User: One target arginine sits amid two aspartates, a glutamate and a lysine of my 77-residue minibinder. The target is an RNA polymerase sigma-70 region 4 domain-containing protein.

Target sequence: MSQITDSLLKRARDGDQSAYDALFALHRDRALFFIRAKLGPAMREKVESQDVLQESYLMAVRDFKDFAGKDERAFQGWLYRIIENRLNDLGGFFAADKRQPVPIPASPPTGPFTAANRVEHREKVSQALDILSDDHREVLIHRFFMGLSAEETGELMGRSAGAIRKLSARALLELEKQL

Starting binder: SAFERILEIAREIAEEELGREPTEEELERLRAGIELFRGAFEYFNPDFPFEEADEDMKKDGAEFGVEALADWRAANA

Predicted structure:
């Protein structure tokens, strides 16, 4: 059976405000990491990742009634699509930059949910992501951080689902070489 | 198990691409590739059990295993 998120999802659907708060708090650090990765160094000079997170969470709370998924992966995908849409709205200020955001451990994660081993490993993966091609980095972000299906990723990247699976495989192989 | 399901899909893809059944060593390389895929999945999804990966993600794992095998075969041709 799924984790704490599935229990929180059921309670949040029943209008339990504390379940809403816990649900979004549980995913906060990962969502912030995702936002930092999508923004990249240049964009982070212009936009605070915390502001994007806060705006996205307000949208997510407003739109939660429309969320039909039942488990953590569905919730992550839904939440990250809201974040991606917010980032795309901001893209008018940053132009359609072919360079993808690069994960940077610019500051230590805050709060009790961050383990030292996870932070250190995240830094290594972030650095490895920096040296991938733009397509490799983007496909990994969509498939793993956003939890989009291969078909959904293909719609965003202009490729078939089969091509996305092959691209994702090549990207992961290249990532593993850098670790 | 999710791992065995991924291996099943990967073996089918590899058999089609090879035109024959994979050798024991090739199967070992598929397994090793799928283990690397599991590591990546768990890193990116620390709160989501690998055993609960959906079929779409399992197809990704299978394709990763096949690509890893292809790299190994090219290096050892």
């Amino acid at each position: 059976m799924s984790q704490i998120t599935d229990s929180l999802l059921k309670r949040a659907r029943d209008g339990d405000q504390s379940a809403y708060d816990a649900l979004f708090a549980l995913h906060r650090d990962r969502a912030l990491f995702f936002i930092r990765a999508k923004l990249g160094p240049a964009m982070r000079e212009k936009v605070e990742s915390q502001d994007v997170l806060q705006e996205s969470y307000l949208m997510a709370v407003r739109d939660f009634k429309d969320f039909a998924g039942k488990d953590e992966r569905a919730f992550q995908g839904w939440l990250y699509r809201i974040i991606e849409n917010r980032l795309n709205d901001l893209g008018g200020f940053f132009a359609a930059d072919k360079r993808q955001p690069v994960p940077i451990p610019a500051s230590p994660p805050t709060g009790p949910f961050t383990a030292a081993n996870r932070v250190e490993h995240r830094e290594k993966v972030s650095q490895a992501l920096d040296i991938l091609s733009d397509d490799h980095r983007e496909v990994l972000i969509h498939r793993f951080f956003m939890g989009l299906s291969a078909e959904e990723t293909g719609e965003l990247m202009g490729r078939s689902a089969g091509a996305i699976r092959k691209l994702s495989a090549r990207a992961l192989l290249e990532l593993e070489k850098q670790l | 198990s999710a791992f065995e399901r991924i291996l099943e899909i990967a073996r089918e893809i590899a058999e089609e691409e090879l035109g024959r059944e994979p050798t024991e060593e090739e199967l070992e390389r598929l397994r090793a590739g799928i283990e690397l895929f599991r590591g990546a999945f768990e890193y990116f999804n620390p709160d989501f059990p690998f055993e609960e990966a959906d079929e779409d993600m399992k197809k990704d794992g299978a394709e990763f295993g096949v690509e890893a095998l292809a790299d190994w075969r090219a290096a050892n041709a």

Expert: That is the target's Arg165, on a basic surface facing binder helix 3, while helix 2 covers a largely hydrophobic patch. All structures and outcomes here are inferred from computed predictions, not measured.

User: Binder Phe41, in helix 2, only grazes target Phe144. Does Phe41Val raise predicted binding?

Expert: It doesn't; it lowers it, so the start remains the incumbent, our best design so far. No reliable pose emerges. The ring may support the binder's own packing, since its faint target contact explains little.

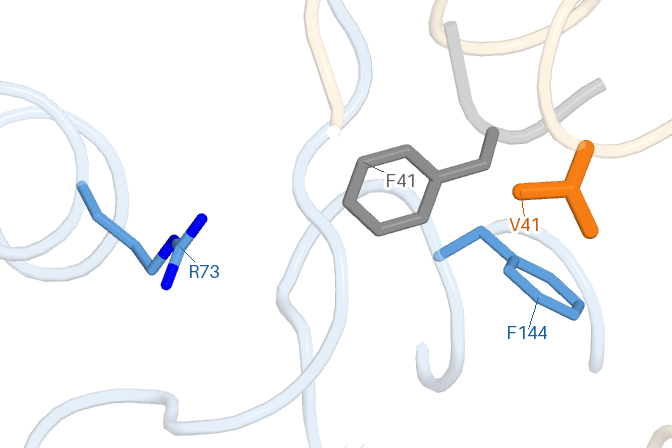
Phe41Val beside target Arg73 and Phe144, with the old side chain gray, the new one orange and target residues blue. Only one of the repeated predictions is pictured each time, with dashes for its possible hydrogen bonds; the discussion ignores those that don't recur across predictions.

User: Binder Phe64, in helix 3, rests on target Ala169, Leu172 and Leu173. Characterise the effect of Phe64Trp.

Expert: Unfavourable: predicted binding suffers greatly, and the swap is dropped. The binder cannot be placed with confidence, perhaps because the larger ring lacks room.

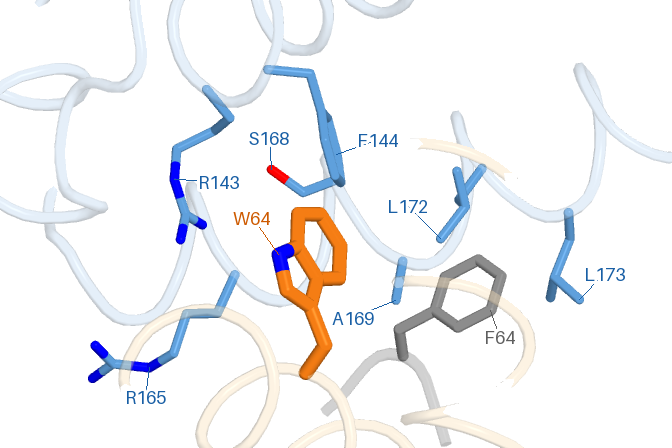
Phe64Trp with target Ala169, Leu172 and Leu173.

User: Binder Glu63, in helix 3, touches target Arg165 and salt-bridges Lys166. Is binding enhanced by Glu63Met?

Expert: Yes, enhanced in the prediction, making this the incumbent. The pose shifts: methionine touches both those residues plus target Ala169, and binder Asp56 gains a backbone hydrogen bond with Arg165. Nonpolar packing may be worth more here than the charge pair.

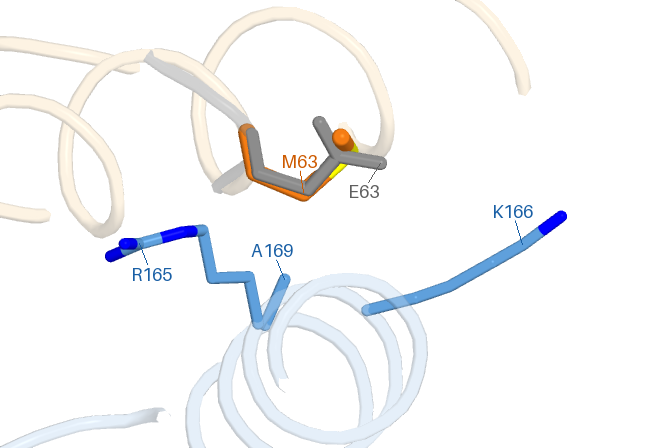
Glu63Met with target Arg165, Lys166 and Ala169.

User: Binder Asp71, in helix 3, salt-bridges target Arg170. Report the expected outcome of Asp71Trp.

Expert: Likely much impaired relative to the incumbent, which stays. Tryptophan merely brushes target Lys177. The shifted binder picks up target Met1, but its Met63 leaves target Ala169 and its Glu67 stops packing against Arg170. A bulky, uncharged ring probably suits this basic edge poorly.

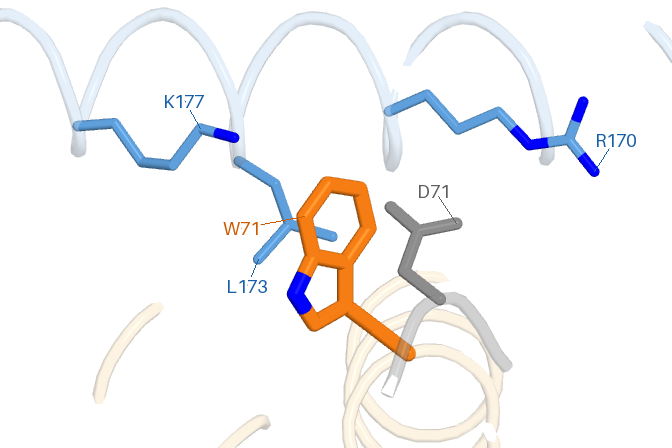
Asp71Trp with target Arg170, Leu173 and Lys177.

User: Binder Leu36, in helix 2, lies against target Glu176. Is Leu36Phe a stronger binder?

Expert: Yes, it is predicted to be stronger and becomes the incumbent. The ring keeps Glu176 and reaches target Phe113, an aromatic contact that may help in this particular pose.

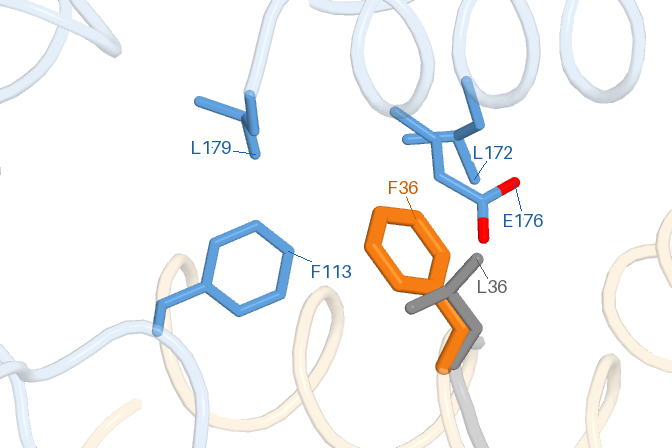
Leu36Phe with target Phe113 and Glu176, the old binder overlaid on the new pose.

User: Binder Asp60, in helix 3, salt-bridges target Arg143 and Arg165. Say whether Asp60Lys raises binding.

Expert: It doesn't; predicted binding falls steeply, so aspartate stays. The binder sits differently, and lysine finds no lasting partner. The arginines probably repel the reversed charge.

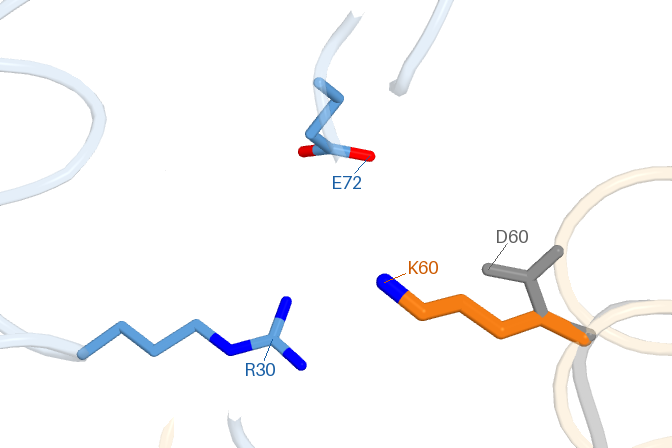
Asp60Lys with target Arg30 and Glu72, the old binder overlaid on the new pose.

User: Binder Asp56, one turn earlier, pairs with the same arginines, touches target Ser149 and hydrogen-bonds to the target backbone at Ala150. What is the effect of Asp56Lys?

Expert: Very unfavourable: modelled binding suffers badly, and the incumbent holds. Lysine makes no consistent contact in the different pose that results. This polar network apparently needs an acid too.

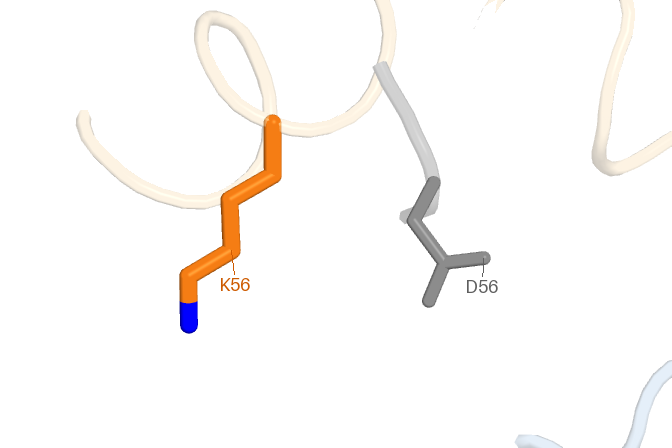
Asp56Lys, the old binder overlaid on the new pose, with no target residue near enough to draw.

User: Binder Phe48, in a loop, leans on target Arg73. Is binding enhanced by Phe48Val?

Expert: No, essentially unaltered in the prediction, so phenylalanine stays. Valine has no persistent target contact, suggesting that the Arg73 contact contributes little.

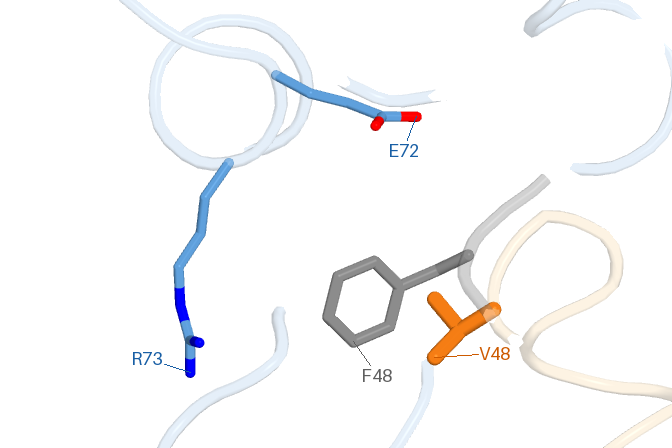
Phe48Val with target Glu72 and Arg73.

User: Binder Phe44, in helix 2, nestles against target Phe144 and Phe145. Report the expected outcome of Phe44Val.

Expert: Likely severely impaired, so the incumbent stands. The pose shifts, valine meets target Asp29 and Phe33 instead, and binder Phe36, Ala40 and Tyr43 lose target Phe113. Valine seems too small to complete the aromatic cluster.

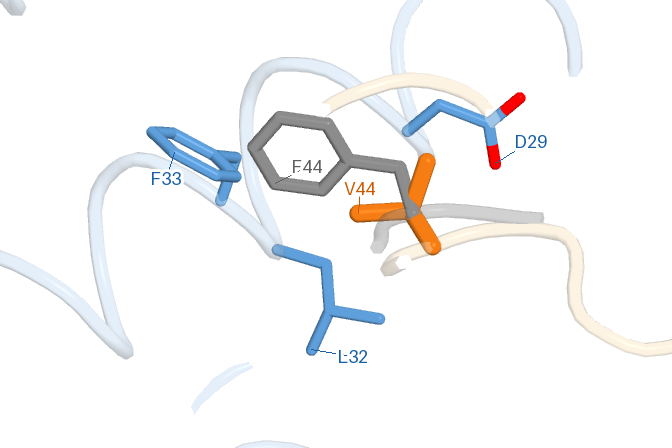
Phe44Val with target Asp29, Leu32 and Phe33, the old binder overlaid on the new pose.

User: Does Phe44Trp, enlarging the ring that meets those two phenylalanines, give a stronger binder?

Expert: No, it is predicted to be weaker and is set aside. In a shifted pose, tryptophan touches target Phe144, Leu172 and Leu175 but not Phe145, while binder Phe36 and Ala40 lose Phe113. Both trials suggest a space sized for phenylalanine.

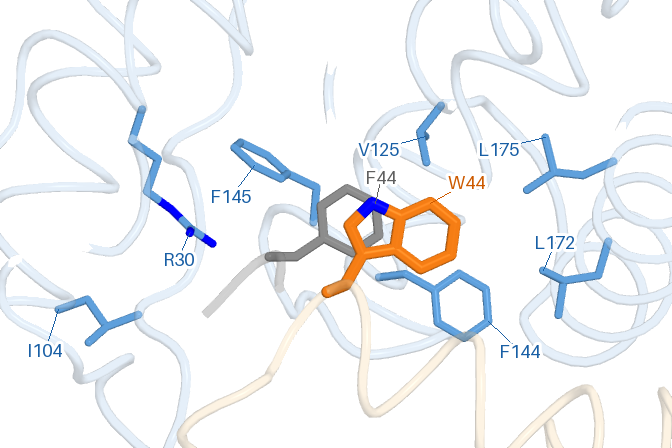
Phe44Trp with target Phe144, Phe145, Leu172 and Leu175.

User: Return to binder Phe64, against target Ala169, Leu172 and Leu173. Does Phe64Val raise binding?

Expert: It does in the prediction, giving a new incumbent. Valine keeps Ala169 and Leu173. As the pose shifts, binder Phe36 gains target Leu173, binder Tyr43 gains target His121, and binder Asp60 hydrogen-bonds to target Ser168, though Asp56 loses its backbone bond with Arg165. A smaller side chain may let the helices settle better, consistent with the tryptophan result here.

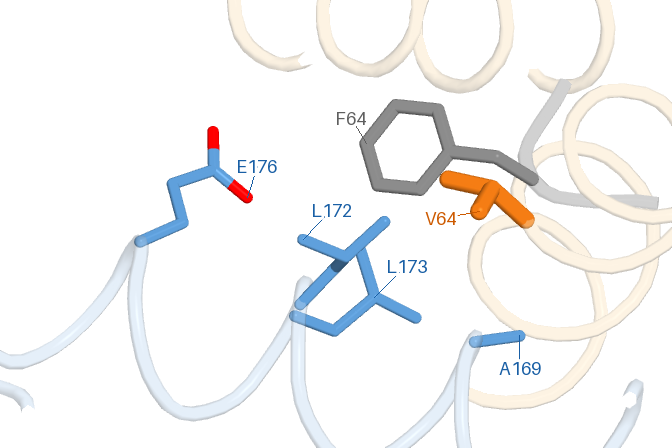
Phe64Val with target Ala169, Leu172 and Leu173.

User: Binder Lys59, in helix 3, lies against target Arg165 despite their like charges. Characterise Lys59Phe.

Expert: Unfavourable: computed binding suffers, and lysine stays. Phenylalanine still touches Arg165, while binder Phe48 loses target Arg73. These contacts don't explain why removing an apparent repulsion hurts.

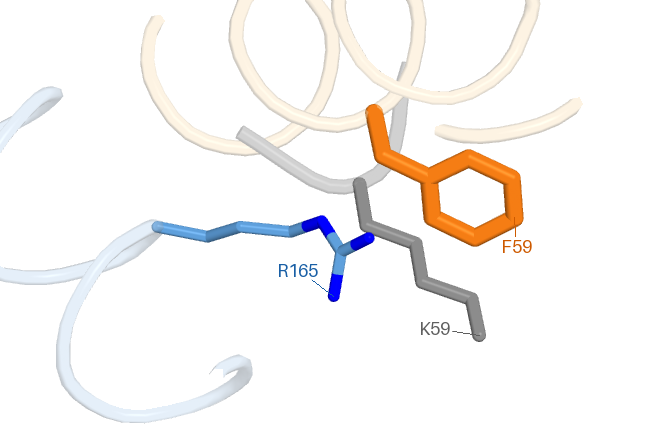
Lys59Phe with target Arg165.

User: Binder Glu67, in helix 3, touches target Lys166 and Ala169 and salt-bridges Arg170. Is binding enhanced by Glu67Asp?

Expert: No, predicted binding is diminished, so glutamate remains. Aspartate keeps the bridge and adds a backbone hydrogen bond with Arg170, but loses Lys166 and Ala169. Binder Met63 and Phe48 also leave target Arg165 and Arg73, respectively. Length probably matters alongside charge.

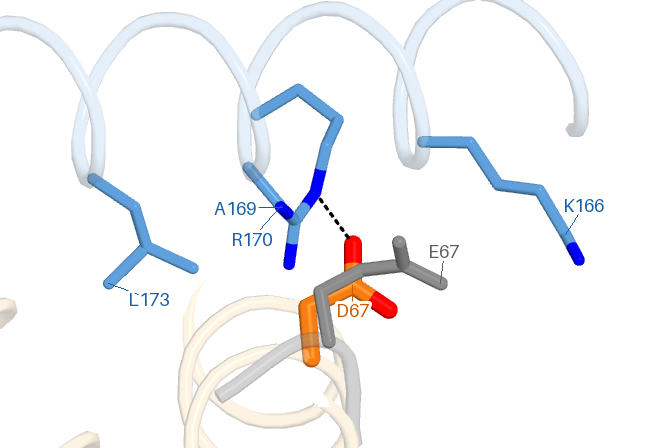
Glu67Asp with target Lys166, Ala169 and Arg170.

User: Binder Asp54, in a loop, has no regular target contact. What is expected of Asp54Ala?

Expert: Binding is likely far poorer than the incumbent's, and the swap is dropped. No dependable pose appears, and target contacts offer no explanation. Aspartate might stabilise the start of helix 3, a common role for it.

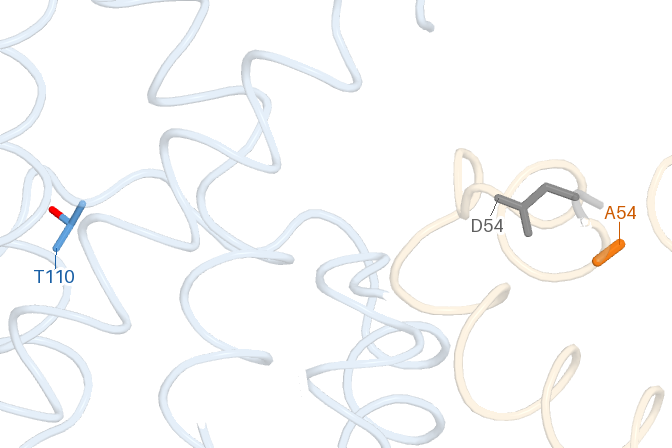
Asp54Ala with target Thr110.

User: Binder Phe36 now touches target Leu172, Leu173 and Glu176. Is Phe36Val a stronger binder?

Expert: No, it is predicted to bind about as well, so the incumbent stays. Valine keeps Leu173 and Glu176, and binder Ala40 picks up Leu172. Binder Asp56 regains its backbone bond with target Arg165, while Phe48 loses target Arg73. With Phe36 no longer on target Phe113, its ring may be dispensable.

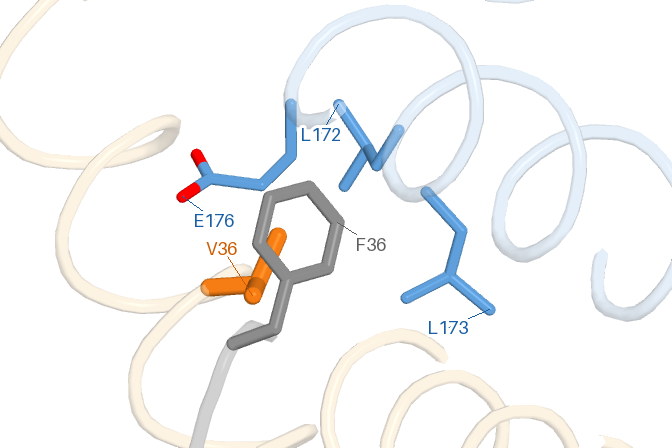
Phe36Val with target Leu172, Leu173 and Glu176.

User: Binder Asp71 still pairs with target Arg170. Say whether Asp71Glu raises binding.

Expert: It doesn't; predicted binding is flat, and aspartate is retained. Glutamate bridges to target Lys177 instead, and binder Phe48 loses target Arg73. Either basic partner seems to serve.

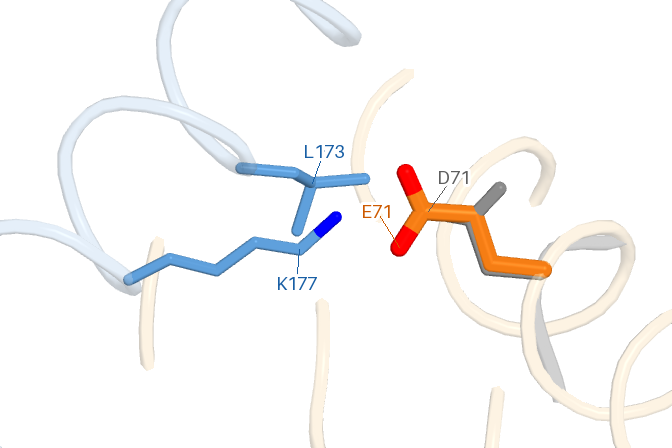
Asp71Glu with target Leu173 and Lys177, the old binder overlaid on the new pose.

User: Which design is best overall, and what does this target want?

Expert: The incumbent carrying Leu36Phe, Glu63Met and Phe64Val is predicted to bind far better than the start, with a confidently modelled interface.

Final binder: SAFERILEIAREIAEEELGREPTEEELERLRAGIEFFRGAFEYFNPDFPFEEADEDMKKDGAMVGVEALADWRAANA

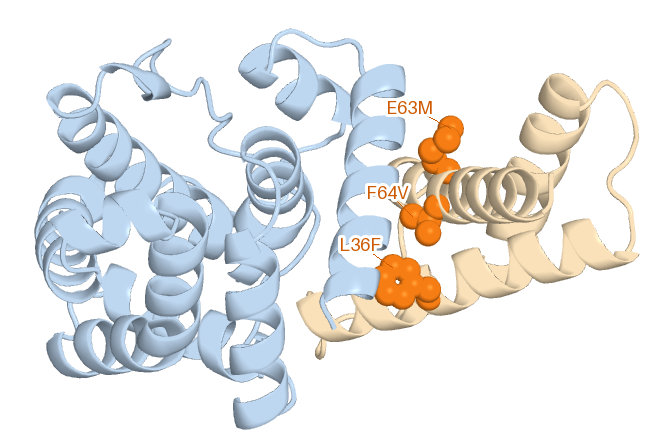
The final complex, target pale blue and binder pale orange, with side chains that differ from the start as orange spheres.

The predictions favour acids at binder positions 56 and 60, facing target Arg143 and Arg165, then glutamate's reach at 67 and either acid at 71. On the hydrophobic side, they favour binder Phe44 against target Phe144 and Phe145. Binder Phe37, Tyr43 and Met57 also line the interface but are untested.

Along the target helix bearing Ala169, they favour methionine at binder position 63 and compact valine at 64. Position 36 prefers phenylalanine to leucine in an earlier pose, yet accepts valine in the final design.

In the binder, they argue against lysine at 56 or 60, tryptophan at 44, 64 or 71, valine at 44 and phenylalanine at 59. They also favour keeping Phe41 and Asp54, although these make little or no contact with the target.